# Fitting a minibinder to a PemK/MazF family toxin

The surface our binder covers is a largely hydrophobic patch of helix, strand and loop, bordered by arginines on one side and histidines on another. It belongs to the target, a PemK/MazF family toxin from a type II toxin-antitoxin system of Gammaproteobacteria.

Target sequence: MPITIHPRPGQILKCDFSEGFKEPEIVKRRPVLVLASYDSRPGLVTVACLSTQEPNPPRDYHMVMQKGMLPQLGEFQKDTTWLKGDMVYTVGFHRLDRIRLGKKDPLTGKRVYFTQRLSRETMKSVYTCVLHGLKIGHISHHL

Starting binder, 85 residues: SSRARRARQVAAVFAPFMSQFGEEEEEDEEEEKKQGISREERRRRREERRALREKVLEEVMKEAEESFNKQDAERAAKKAKKKKG

The binder's first helix lays V13, F14 and P16 across the patch and points E23, E24 and E27 toward the target's arginines. Its second helix follows target residues L134 to H142. Every structure and binding outcome here is computed, not measured. Each round mutates the best design so far, and all mutations are in the binder.

## Round 1: F68→Y + Q71→N

With F68→Y + Q71→N, predicted binding drops sharply. Originally, F68 rests against target L134 and I136, while Q71 hydrogen-bonds to the backbone of target L134 and K135. The variant cannot be placed reliably. A hydroxyl may suit this nonpolar spot poorly, or the shorter asparagine may not reach the backbone. We keep the starting design.

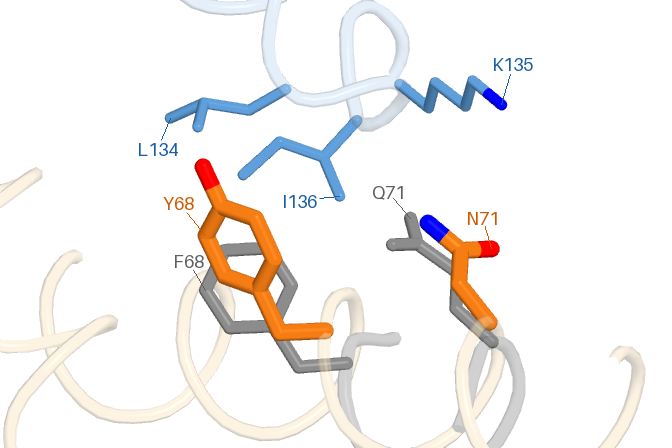
F68→Y + Q71→N, laid onto the earlier pose near target L134, K135 and I136, with old side chains gray, new ones orange and target residues blue. The close-ups each come from a single predicted structure, whose polar contacts are dashed; the description keeps to bonds found in a majority of the models.

## Round 2: Q9→F + V13→Y

The modeling suggests that Q9→F + V13→Y greatly loosens binding. Q9 lies against target V88 and L134, and V13 nestles among target Y127, V130 and L131. With aromatic rings at both positions, no dependable complex emerges. Crowding is plausible, though neither mutation can be singled out, and both are dropped.

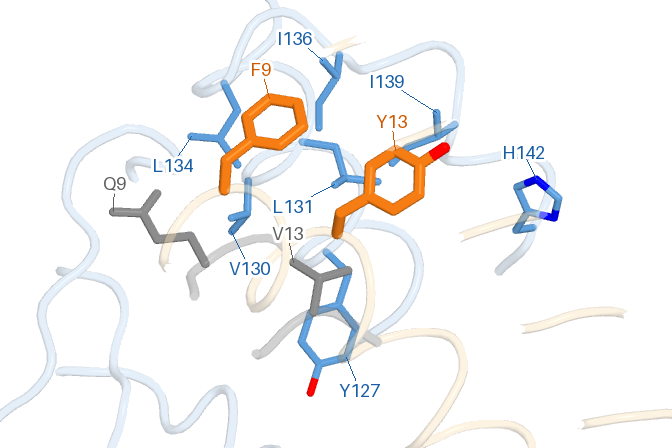
Q9→F + V13→Y, laid onto the earlier pose near target Y127, V130, L131 and L134.

## Round 3: Q20→L

The Q20→L variant has a predicted affinity similar to that of the starting design. Glutamine only grazes target R120, whereas leucine settles against it. An arginine's stem offers some nonpolar surface, but apparently too little to matter here. Q20 stays.

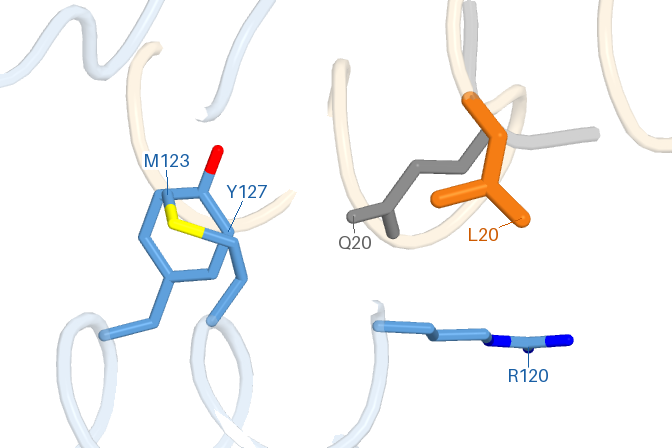
Q20→L beside target R120, M123 and Y127.

## Round 4: R6→L + E27→A

R6→L + E27→A is predicted to be strongly unfavorable. Before mutation, R6 leans on target L134 and E27 forms a salt bridge with target R120. Afterward, the binder's position is uncertain. Alanine cannot make that bridge, which may matter, but the leucine could also be responsible. Neither is kept.

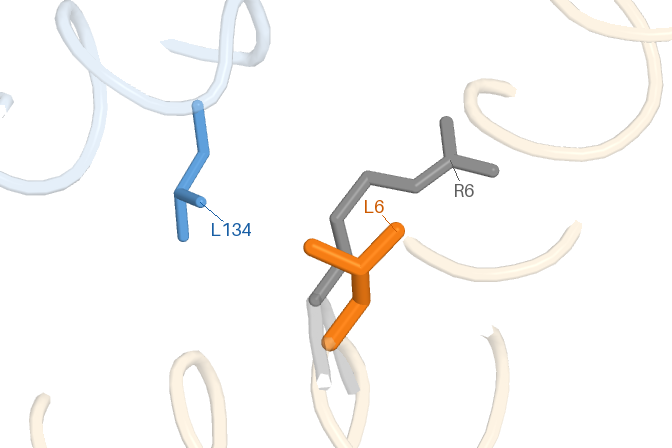
R6→L near target L134.

## Round 5: E23→L

E23→L is expected to bind about as well as the best design so far. Salt bridges to target R8 and R117 give way to nonpolar contacts with target R120 and M123. The binder also shifts: R6 and Q9 leave target L134, while A12 reaches it and F17 meets target L131. Gains and losses seem to balance, and E23 remains.

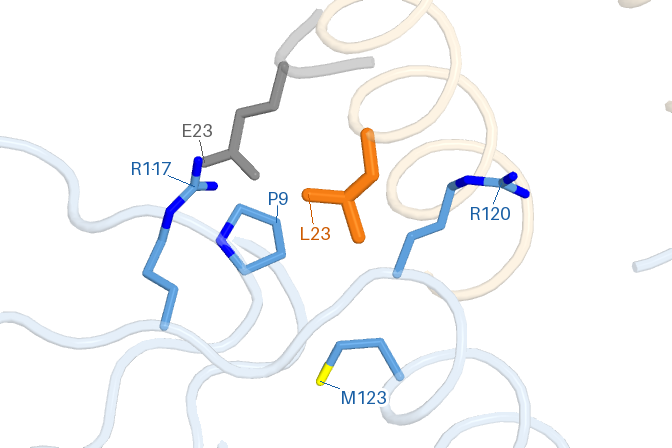
E23→L near target P9, R117, R120 and M123, with the old binder laid onto the new pose.

## Round 6: F14→Y + A15→P

Predicted binding falls steeply with F14→Y + A15→P. F14 sits among target L131, I139, H142 and L143, while A15 just brushes target Y38. The variant has no trustworthy placement. Tyrosine may bring a hydroxyl into mostly nonpolar surroundings, and proline, lacking a backbone amide hydrogen, may distort the helix. Both are discarded.

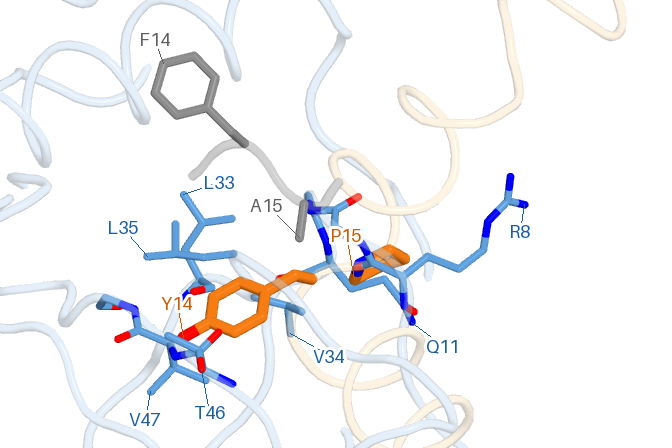
F14→Y + A15→P, laid onto the earlier pose near target P9, L35 and T46.

## Round 7: S19→G

The modeled complex suggests that S19→G leaves binding essentially unchanged. Serine skims target P9, and glycine makes no consistent contact, although binder F17 now touches target K124. The serine side chain appears to contribute little in this pose. We continue with the starting design.

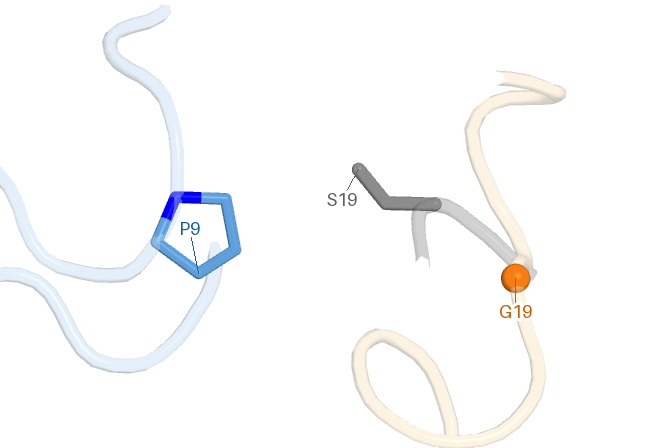
S19→G beside target P9.

## Round 8: E63→Y

For E63→Y, predicted affinity is much lower. E63 lies against target I139 and H142 and hydrogen-bonds to that histidine. With tyrosine, the complex cannot be modeled with confidence. Because this mutation stands alone, we can infer that a bulky, neutral ring substitutes poorly for this carboxylate. E63 is retained.

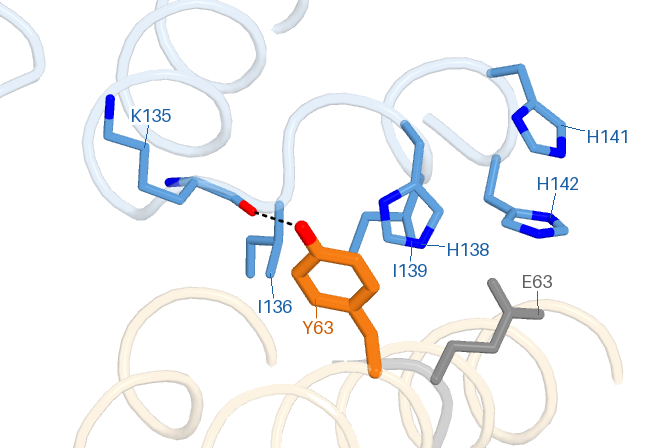
E63→Y near target H138, I139 and H142.

## Round 9: S67→A

S67→A has no appreciable predicted effect. Serine donates or accepts a hydrogen bond with target H138, whereas alanine makes only glancing contact with target I136 and H138. The bond seems dispensable, perhaps because water can replace it. The starting design still stands.

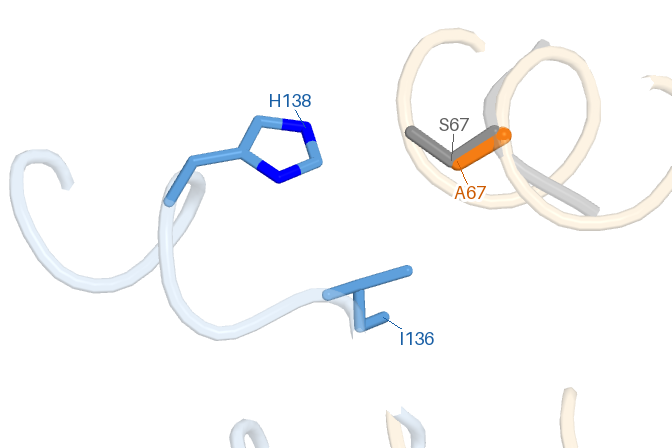
S67→A beside target I136 and H138.

## Round 10: P16→V + E23→D

P16→V + E23→D is predicted to be a stronger binder. Proline touches target P9, A36 and Y127, and valine keeps only Y127. Aspartate preserves the salt bridge to target R117 but loses the one to target R8.

The binder shifts, drawing R6 and Q9 away from target L134 and bringing F17 against target L131, I139 and H142. Better burial of F17 may explain the gain, and removing proline may relax the helix, but neither mutation is isolated. This becomes the best design so far.

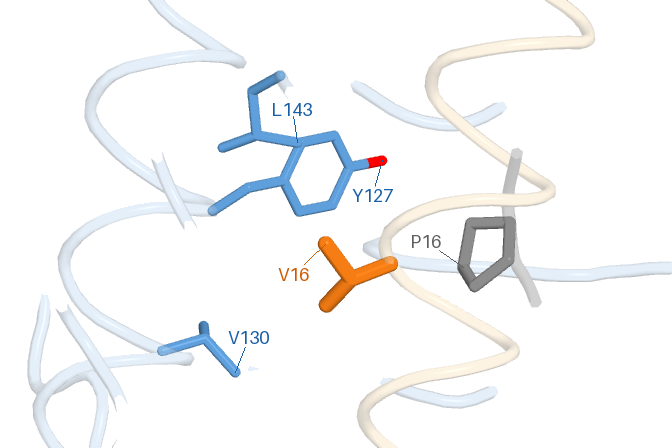
P16→V near target Y127, V130 and L143, with the old binder laid onto the new pose.

## Round 11: V16→P + Q20→L

With V16→P + Q20→L, predicted binding goes down. Position 16 moves from target Y127 to target A36. Q20, which now lies against target K124, Y127 and L143, becomes a leucine that scarcely reaches target P9. Binder R6 and Q9 regain their old contacts as F17 loses its new ones. This reversal hints that proline favors the earlier pose, although leucine may contribute. The round 10 design stays.

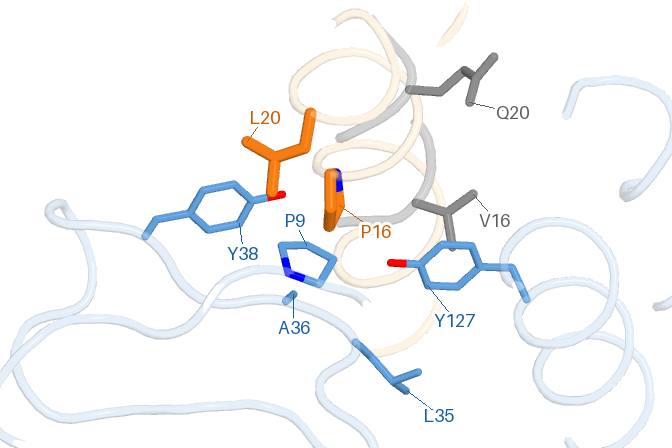
V16→P + Q20→L near target P9, A36 and Y127, with the old binder laid onto the new pose.

## Round 12: E59→K

The model suggests that E59→K makes little difference to binding. Glutamate lightly touches target H142, and lysine lies more fully against it. Tolerance of a charge reversal implies that charge matters little at this position. E59 is kept.

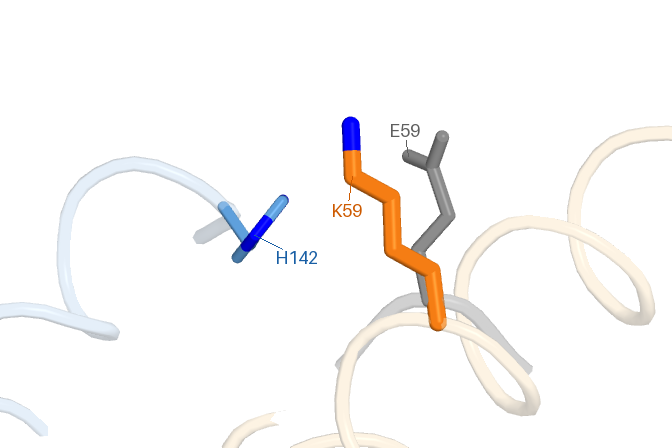
E59→K beside target H142.

## Round 13: S19→V + Q71→M

The S19→V + Q71→M variant has a far lower predicted affinity. In the current pose, S19 touches target P9 and hydrogen-bonds to the backbone of target L35. Valine loses that bond while contacting target P9, A36 and Y127. Methionine rests on target K135 but cannot reproduce Q71's bonds to the target backbone. Either lost polar pairing or crowding by valine could be the cause. Both mutations are dropped.

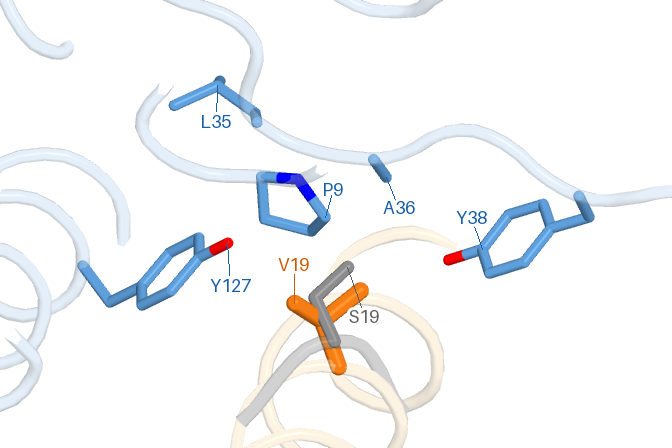
S19→V near target P9, L35, A36 and Y127.

## Round 14: E63→Y

E63→Y, now made in the round 10 design, is predicted to be highly unfavorable. Tyrosine keeps contact with target I139 but exchanges the hydrogen bond to target H142 for one to H138. Binder S67 loses its own bond to that histidine, and E24 loses its salt bridge to target R120. New contacts from A15 and V16 apparently fail to compensate. As in round 8, glutamate seems the better fit, and it stays.

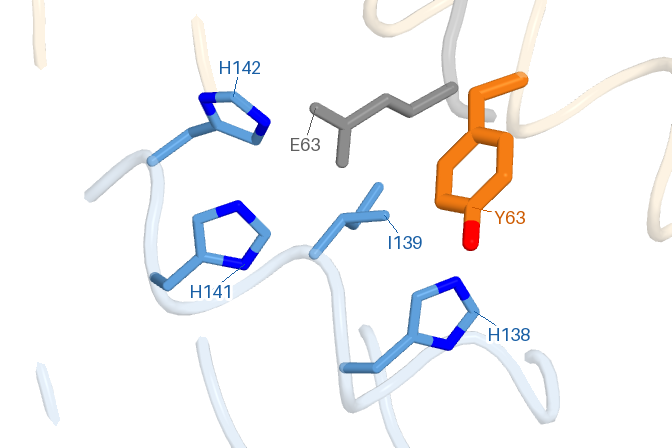
E63→Y among target H138, I139, H141 and H142.

## Round 15: V16→F

V16→F is expected to be a much weaker binder. Valine contacts target Y127, and phenylalanine extends this to target L35, A36 and V130, while binder S19 loses its bond to the backbone of target L35. The ring may be too large for the helix to seat properly, so that touching more surface brings no benefit. We keep V16.

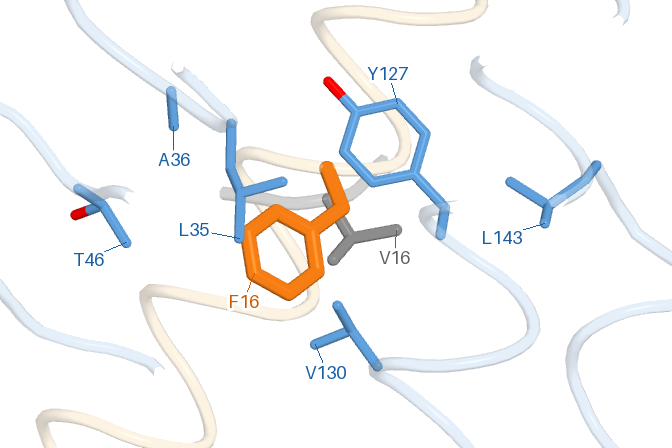
V16→F among target L35, A36, Y127 and V130.

## Round 16: D23→L

With D23→L, predicted binding goes up. Aspartate's salt bridge to target R117 is replaced by leucine's contacts with target P9, R120 and M123. Binder E26 takes over the bridge, and V16 gains target V130 and L131. Leucine probably covers nonpolar surface that the short aspartate cannot. Its neutral showing in round 5 came against glutamate, and with P16 present. This is the new best design so far.

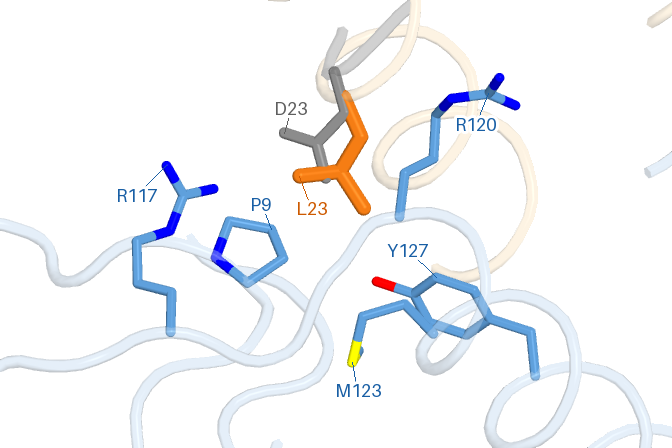
D23→L among target P9, R117, R120 and M123.

## Round 17: A12→V + S19→G

The modeled complex suggests that A12→V + S19→G tightens binding. Alanine hardly reaches target L134, whereas valine fits against both V88 and L134 of the target. Glycine gives up serine's bond to target L35 and only skims target P9, A36 and Y127. Binder F14 and M18 gain target Y38, and A15 gains target T46, although L23 leaves target R120.

Valine may fill a gap while glycine lets the helix settle closer. S19→G alone was neutral in round 7, but in another pose, so the credit cannot be divided. Both are carried forward.

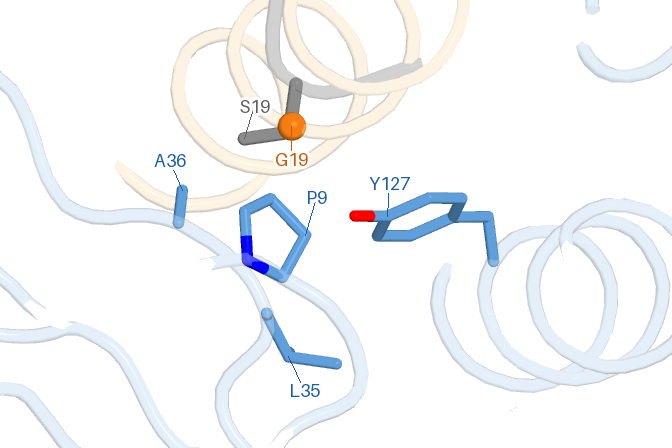
S19→G near target P9, L35, A36 and Y127.

## Round 18: F14→M + L23→E

For F14→M + L23→E, predicted affinity is about the same. Methionine weakens position 14's contact with target Y38. Glutamate keeps leucine's contacts with target P9 and M123 and adds R120, while binder E26 gains a salt bridge to target R8. Glutamate's longer stem may cover surface that aspartate misses, though the two mutations could also offset each other. Neither is adopted.

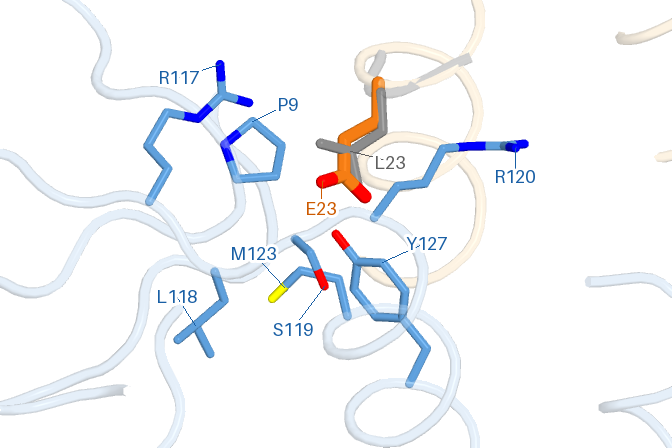
L23→E among target P9, R117, R120 and M123.

## The final design

The best design overall comes from round 17. It differs from the start by A12→V + P16→V + S19→G + E23→L, has a confidently modeled interface, and is predicted to bind far better.

Final sequence: SSRARRARQVAVVFAVFMGQFGLEEEEDEEEEKKQGISREERRRRREERRALREKVLEEVMKEAEESFNKQDAERAAKKAKKKKG

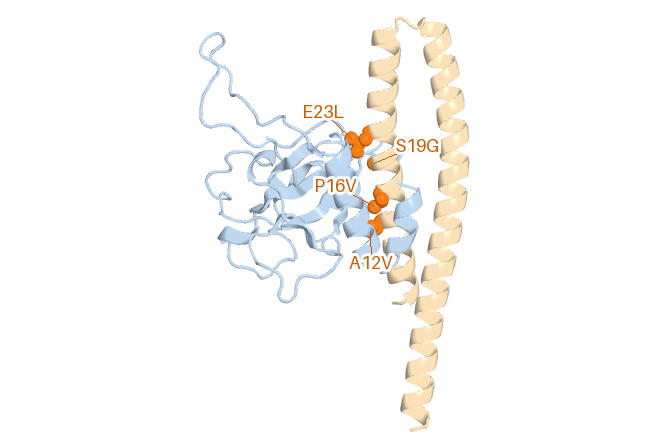
The final complex, with the target pale blue, the binder pale orange and side chains that differ from the start as orange spheres.

## What this target wants from a binder

At the center, the predictions favor compact hydrophobic side chains: binder V12 against target V88 and L134, and V16 against target Y127, V130 and L131. Binder F17 supplies a larger ring for target I139, H142 and L143. Position 19 does well with glycine, at least alongside V12. Position 23 appears to need enough length to reach target P9 and M123, with leucine preferred over aspartate.

Around this core, the favored design pairs binder E24 and E27 with target R120, and E26 with target R117. On the second helix, it keeps E63 bonded to target H142, F68 against target L134 and I136, and Q71 bonded to the target backbone. Of these, only E63 is tested alone. Binder positions 59 and 67 look more forgiving.

The predictions most clearly disfavor phenylalanine at binder position 16 and tyrosine at 63. Paired mutations also suggest caution with proline in the first helix, aromatic rings at 9 and 13, and the loss of E27 or Q71. Throughout, a side chain that fits its site is favored over one that merely touches more of the target.